Side-chain substitutions in a minibinder against a fungal DUF302 protein

The target was a DUF302 domain-containing protein from Psilocybe cf. subviscida.

Target sequence: MPEPTKHEYTSTLRAIKYECSVPAAEVIARLNKAVNKAGADSGGPLPHLEKLREQGKLEEYVAEKSGDYFLYFSDSPFHKRPSIGSSSPADDNKERPLVVTYTIGDPRIAQRILARNPWAAVCIPPRLLVVEKPDRSGTSVYFHTASSIMSMAAHEGPRDEELETILAGLDKKLEALVVHITAEMPEFGAAL

Starting binder sequence: MPLTELEKEAYRLLRQLIRAMARGASPEEVERLYQRTAKAAVKADNYDLAIEANKRVREYLRSQ

In silico complex, binder last:
């Protein structure tokens, strides 16, 4: 058997970080509402997506389960992971500044991207990182732009202006979500 | 190209929000109008409008 052929690709990563004084718990609450986490199926949508697509029910599922901005897939609370090398359970119980990665997306946009660049699947669904400032004075929200990470390997063919437009739109949608959840609106009742 | 019906609704709500702020509406009314405007803008895929609405409301609330 001949050895596999290796292809290498490089590009410039662009990332956006928003910093605000909104407490991390409030940013998370706003994010959960914006993506309808409360309505999510156990285990998120991933176990169901292929069957729903095959049955022609994906659009109905998204309409029912998505928040106003995106469909919630999962989140990973890295600040709750045990410290490696810890000799004490009490060390594992220490409250650490919040570090949570969300996986969120819009399957309809994802289908349009994947039809033009299947390699983008390595970055789908998009990730959004929420980090509490170490002094607990606020929150940072960070993401890699879809236009910089989902266009990789598409350069094997001619430039695809429609793909570029779709990816730029996704960048703006992610930024609109982040602006929404980090907005400093401190004087509306406790439910902001 | 003419605006879609969804974009027309988003712009209508933005104008309502701007007028409410101009007449000194309460923070609660401005927040409700903002939420409707942002939702309509995102539904219309007009994310710049959603960002603009957010910016205007933040500036208004800061000035109160």
């Amino acid at each position: 058997m001949p050895e596999p052929t290796k292809h290498e690709y490089t590009s410039t990563l662009r990332a956006i970080k928003y910093e605000c004084s909104v407490p991390a718990a409030e940013v998370i609450a706003r994010l959960n509402k914006a993506v309808n986490k409360a309505g999510a199926d156990s285990g998120g949508p991933l176990p169901h997506l292929e069957k729903l697509r095959e049955q022609g029910k994906l659009e109905e599922y998204v309409a029912e389960k998505s928040g106003d901005y995106f469909l919630y897939f999962s989140d990973s609370p890295f600040h709750k992971r045990p410290s490696i090398g810890s000799s004490s359970p009490a060390d594992d119980n220490k409250e650490r500044p919040l570090v949570v990665t969300y996986t969120i997306g819009d399957p309809r946009i994802a289908q349009r991207i994947l039809a033009r660049n299947p390699w983008a699947a390595v970055c789908i669904p998009p990730r959004l990182l929420v980090v509490e400032k170490p002094d607990r004075s606020g929150t940072s929200v960070y993401f890699h732009t879809a236009s910089s990470i989902m266009s990789m390997a598409a350069h094997e063919g001619p430039r695809d202006e429609e793909l570029e437009t779709i990816l730029a739109g996704l960048d703006k949608k992610l930024e609109a979500l982040v602006v929404h959840i980090t907005a400093e609106m401190p004087e509306f009742g406790a439910a902001l | 190209m003419p605006l879609t019906e969804l974009e027309k609704e988003a712009y209508r709500l933005l104008r309502q929000l701007i007028r409410a702020m101009a007449r000194g509406a309460s923070p609660e009314e401005v927040e409700r109008l903002y939420q409707r405007t942002a939702k309509a803008a995102v539904k219309a895929d007009n994310y710049d409008l959603a960002i603009e609405a957010n910016k205007r409301v933040r500036e208004y609330l800061r000035s109160q």

All structures and binding outcomes described here were predicted computationally, and none was measured.

The first step combined P27I in the binder's second helix with V57I in its third, and left predicted binding essentially unchanged. Neither proline nor isoleucine at position 27 held a steady contact with the target. Ile57 lost the contact that valine had made with target Met185, while binder Asn54 gained a hydrogen bond to the backbone of target Val179. The starting design remained the running best.

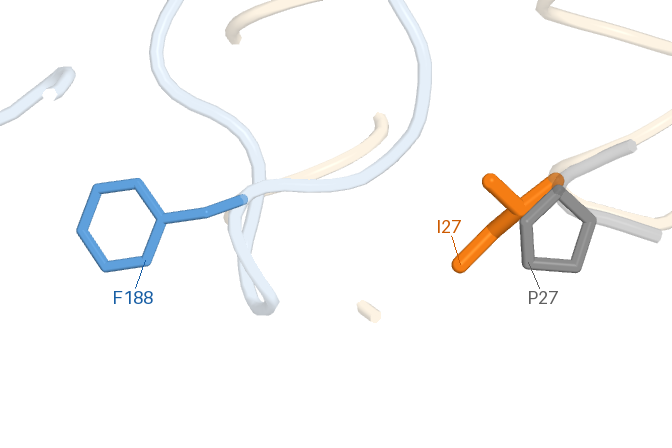
P27I beside target Phe188, with the old side chain gray, the new one orange and target residues blue. Here and below, any dashes link polar atoms that lie close in one sampled model; some don't hold up in repeat predictions, and the text doesn't count them.

Q35H in the second helix and Y47L in the third were together computed to be strongly unfavorable. Gln35 had only grazed target His180, whereas His35 lay against target Phe188. Leu47 kept the tyrosine's contacts with target Lys172 and Lys173 and added Ala176. These contacts did not explain the loss, and neither substitution could be singled out. Both were dropped.

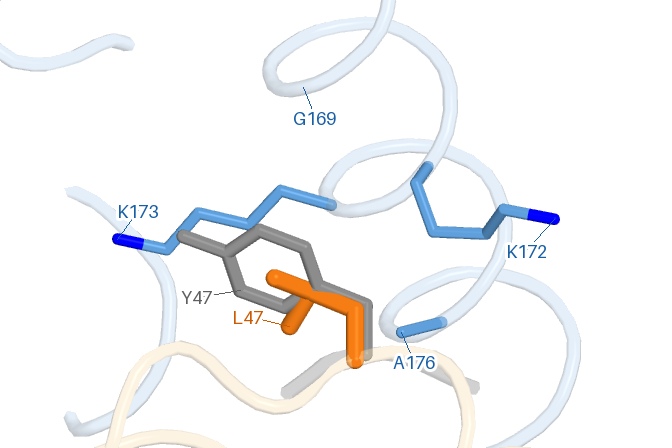
Y47L with target Gly169, Lys172, Lys173 and Ala176.

With K39W in the second helix and R58L in the third, the modelled interaction got weaker. Trp39 rested on target Asp68 as lysine had, and Leu58 extended the arginine's contact with target Ala183 to Glu184 and Met185. Removing positive charge near two acidic residues may have cost something, although neither original side chain had formed a salt bridge there. The pair was discarded.

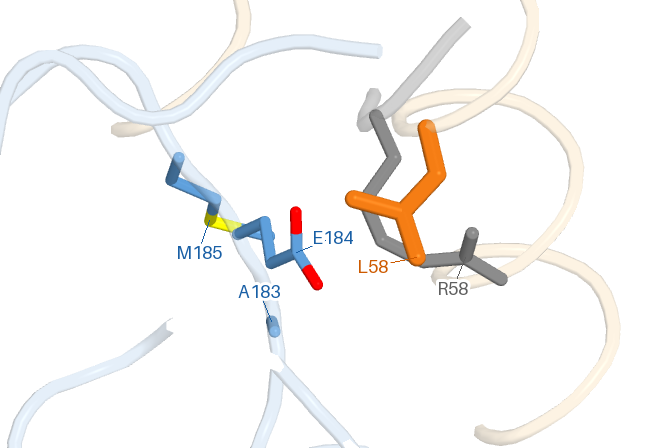
R58L near target Ala183, Glu184 and Met185.

A38L, in the second helix, was predicted to diminish binding sharply. Ala38 had made only slight contact with target Tyr69, and with leucine in its place the binder could not be positioned with confidence. The alanine may have occupied a space too tight for a larger side chain, and it was retained.

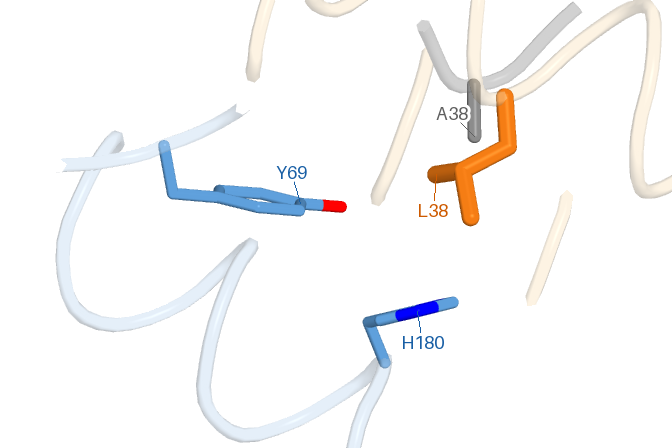
A38L beside target Tyr69 and His180.

The next step paired Y34K and K39N, both in the second helix, and the predicted effect was strongly negative. Tyr34 had hydrogen-bonded to target His180 and nestled against both that residue and Met185, while Lys39 had touched target Asp68. The variant had no reliable binding pose and was set aside. A flexible, charged lysine was plausibly a poor replacement for the aromatic ring, but K39N may also have contributed.

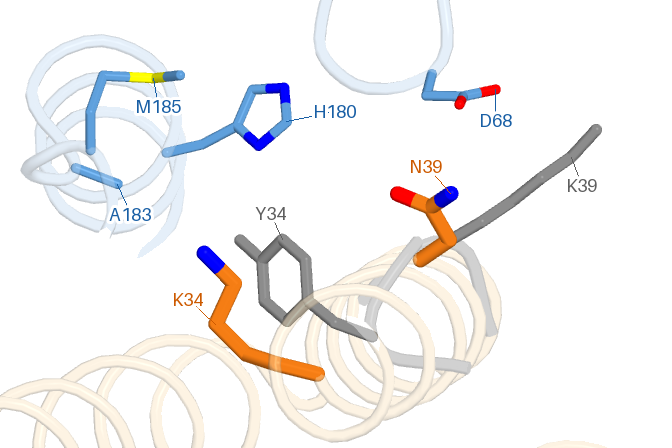
Y34K and K39N with target Asp68, His180, Ala183 and Met185.

N54Y, in the third helix, was expected to hurt considerably. Asn54 had lain against target Val179, and tyrosine reached Ala183 and Met185 as well. However, binder Tyr34 lost both its hydrogen bond and its packing with target His180, and binder Arg58 came away from target Ala183. The large ring appeared to make its own contacts at its neighbors' expense, and it was not kept.

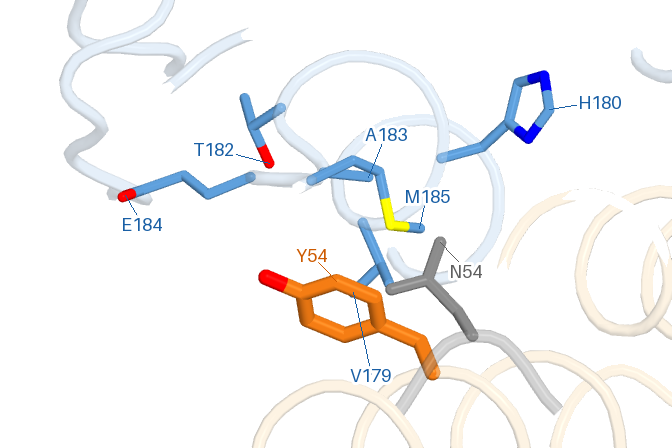
N54Y among target Val179, His180, Ala183 and Met185.

Combining Y47L with L61F, both in the third helix, was computed to be unfavorable. Leu47 still touched target Lys172 and Lys173, and Phe61 added target Pro186 to the leucine's contact with Met185, although binder Arg58 lost target Ala183. Both variants containing Y47L had now fared poorly, hinting that a flat ring suited the long lysine side chains better than leucine did. Neither isolated that substitution, however, and the running best stayed the same.

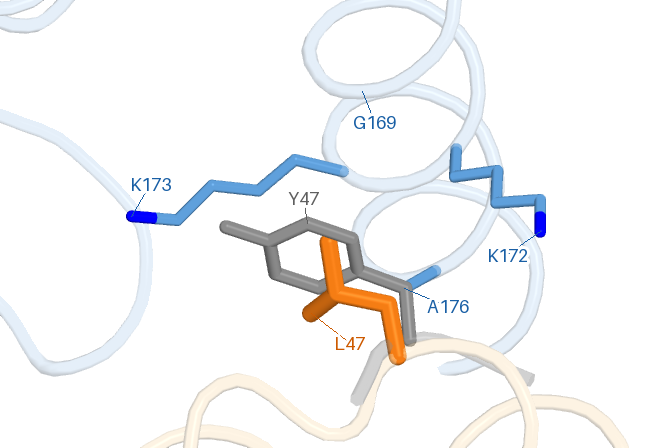
Y47L alongside target Gly169, Lys172, Lys173 and Ala176.

E31R, in the second helix, had no appreciable predicted effect. Glu31 had leaned on target Phe188, whereas arginine hydrogen-bonded to the backbone of target Pro186. The tolerance of a charge reversal suggested that the glutamate's negative charge mattered little. The substitution was not carried forward.

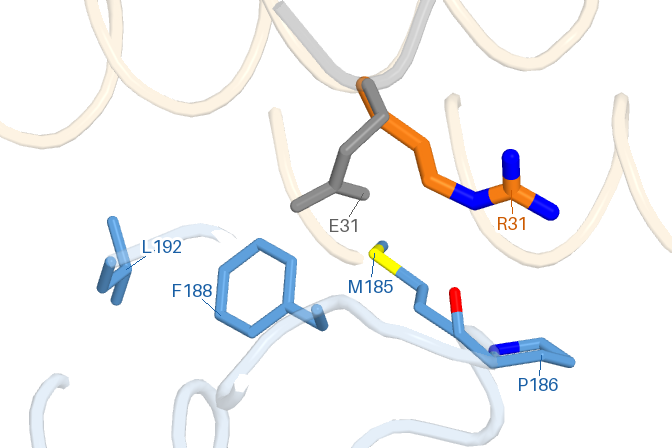
E31R near target Met185, Pro186, Phe188 and Leu192.

When Y34F in the second helix was joined with R58A in the third, the modelled interaction became much weaker. Phe34 stayed against target Met185 but, lacking a hydroxyl, could not hydrogen-bond to His180, and it lost its packing there too. Ala58 gave up the arginine's contact with target Ala183. The missing hydrogen bond was a plausible cause, though this step alone could not separate the substitutions. The pair was rejected.

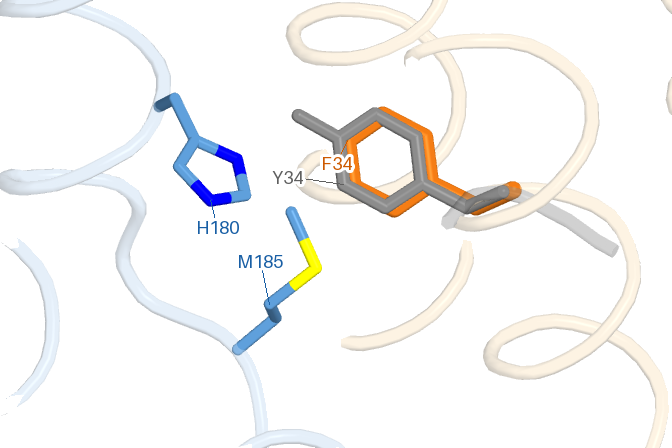
Y34F with target His180 and Met185.

R58F alone was predicted to diminish binding. Where arginine had met target Ala183, phenylalanine lay against Glu184 in the same loop. An acidic side chain offers an aromatic ring little hydrophobic surface, which may explain the poor exchange. The starting design was still the running best.

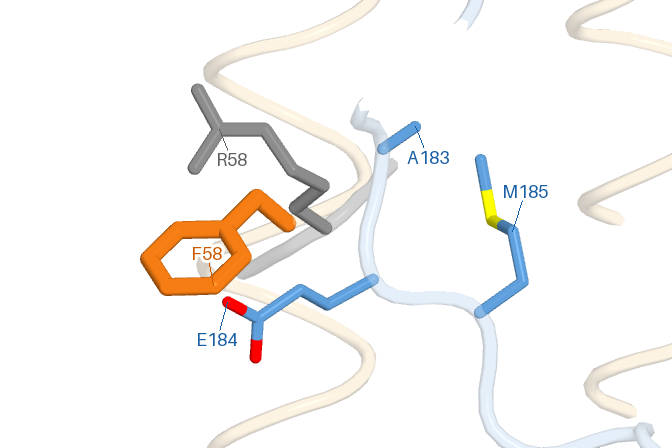
R58F beside target Ala183, Glu184 and Met185.

For A38P, the predicted effect was large and negative. Proline brushed target Tyr69 much as alanine had, but binder Tyr34 no longer packed against target His180, and binder Arg58 lost target Ala183. Proline cannot donate a helical backbone hydrogen bond and may have distorted the second helix. Taken with A38L, this favored keeping the small, helix-forming alanine.

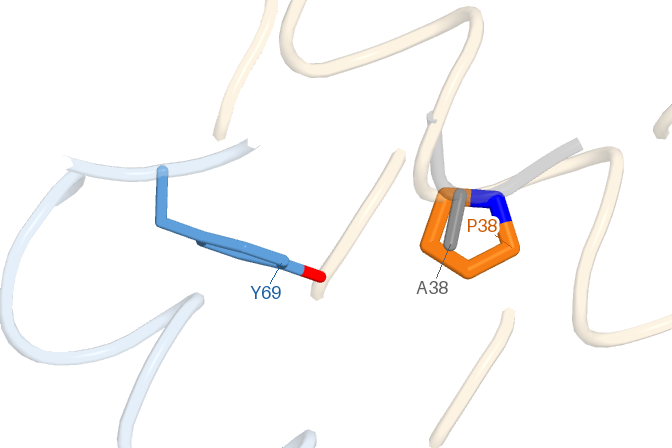
A38P next to target Tyr69.

Y47D was computed to be highly unfavorable. The tyrosine had rested along target Lys172 and Lys173, and the aspartate variant yielded no dependable pose. Although an acid might seem a natural partner for lysines, the result suggested that the ring's broad contact with their hydrocarbon stems mattered more than opposite charge. Tyr47 was retained.

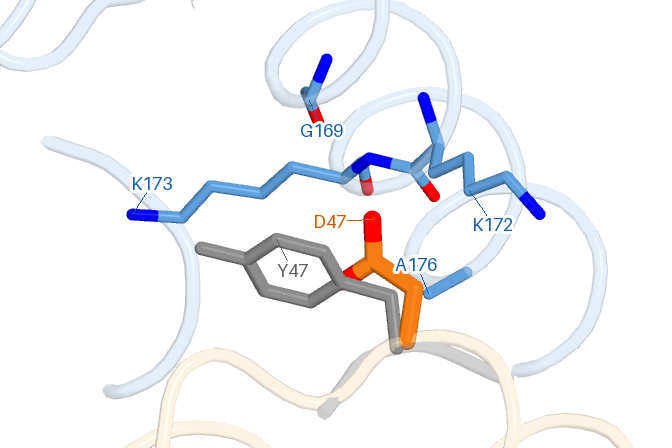
Y47D, laid onto the earlier design's pose, with target Gly169, Lys172, Lys173 and Ala176.

E31F in the second helix and N54T in the third were together predicted to boost binding. Phe31 kept the glutamate's contact with target Phe188 and also reached Ala191 and Leu192, a nonpolar patch well suited to an aromatic ring. Thr54 remained against target Val179, which binder Ile51 now touched too, while binder Arg58 lost target Ala183. Better hydrophobic packing was a likely explanation, but the credit could not be divided between the substitutions. This variant became the running best.

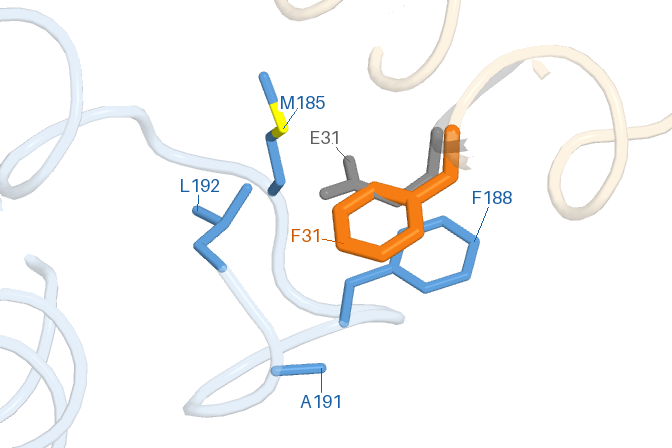
E31F with target Met185, Phe188, Ala191 and Leu192.

On that new background, V57F was expected to hurt substantially. Phenylalanine touched target Met185 as valine had, but binder Phe31 lost target Ala191, binder Tyr34 lost its packing against target His180, and binder Ile51 lost target Val179. Since isoleucine had seemed tolerable here, the bulkier ring may have pushed the surfaces apart. Val57 was kept.

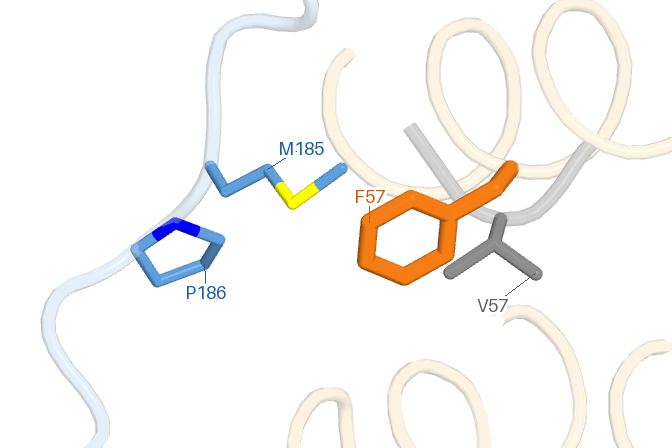
V57F beside target Met185 and Pro186.

L61F, now tried alone, was computed to be roughly neutral. In the running best, Leu61 contacted target Met185 and Phe188, and phenylalanine added Pro186 without evident benefit, so it was not adopted. This pointed toward Y47L as the liability in their earlier pairing, although the backgrounds differed.

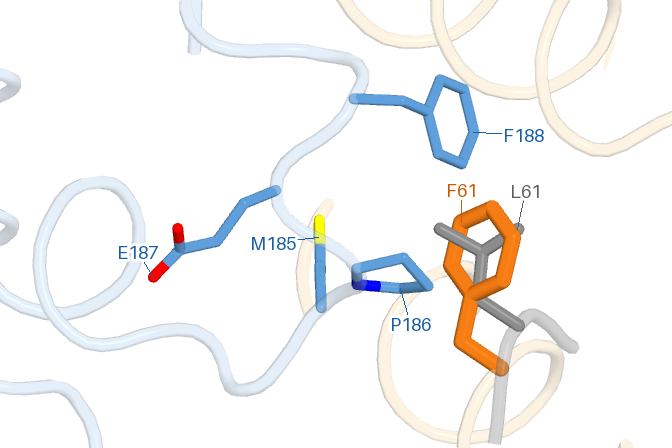
L61F along target Met185, Pro186, Glu187 and Phe188.

R58A, made singly on the running best, was expected to help. Arginine by now only skimmed target Glu184 and Met185, and alanine did the same, so the contacts did not account for the gain. Alanine may have favored the helix while removing a long side chain that contributed little. The result also cast suspicion on Y34F in the earlier pair, though Arg58 had still engaged target Ala183 in the starting design. R58A was carried forward.

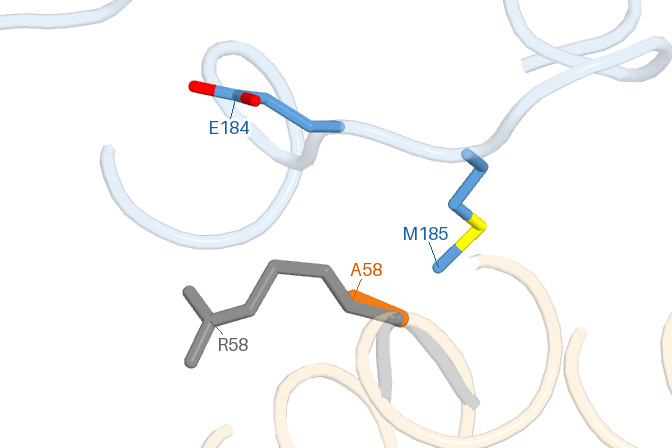
R58A near target Glu184 and Met185.

The best design overall carried E31F, N54T and R58A. It was predicted to bind far better than the starting design, with a confidently modelled interface.

Final binder sequence: MPLTELEKEAYRLLRQLIRAMARGASPEEVFRLYQRTAKAAVKADNYDLAIEATKRVAEYLRSQ

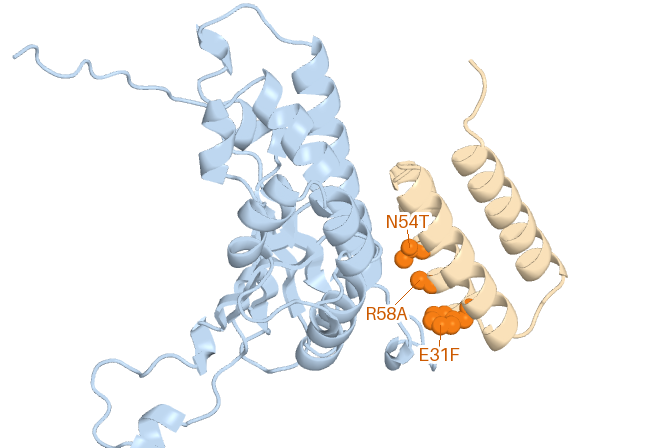
The final complex, with the target pale blue, the binder pale orange and the side chains that differ from the start as orange spheres.

The predictions favored a binder that covered the target helix running from Lys172 to His180 and the nonpolar residues beyond it. Along that helix, binder Tyr47 lay on target Lys172 and Lys173, binder Asp48 formed a salt bridge with target Lys172, and binder Ile51, Thr54 and Lys55 gathered around target Val179. Binder Tyr34 supplied a hydrogen bond to target His180 and a ring against Met185 and Leu192. Further along, binder Phe31 spanned target Met185, Phe188, Ala191 and Leu192, supported by binder Val57 and Leu61 on target Met185 and by binder Pro27 and Glu28 on target Phe188. Binder Lys39 and Val42 met the separate target loop at Asp68 and Tyr69.

The preferred side chains were thus tyrosines at binder positions 34 and 47, alanines at 38 and 58, compact residues at 54 and 57, leucine or phenylalanine at 61, and phenylalanine at 31 in combination with Thr54. The predictions argued against aromatic bulk at 54, 57 or 58, leucine or proline at 38, and aspartate at 47. Added contacts alone were a poor guide, and several unfavorable variants had disturbed the contact between binder Tyr34 and target His180.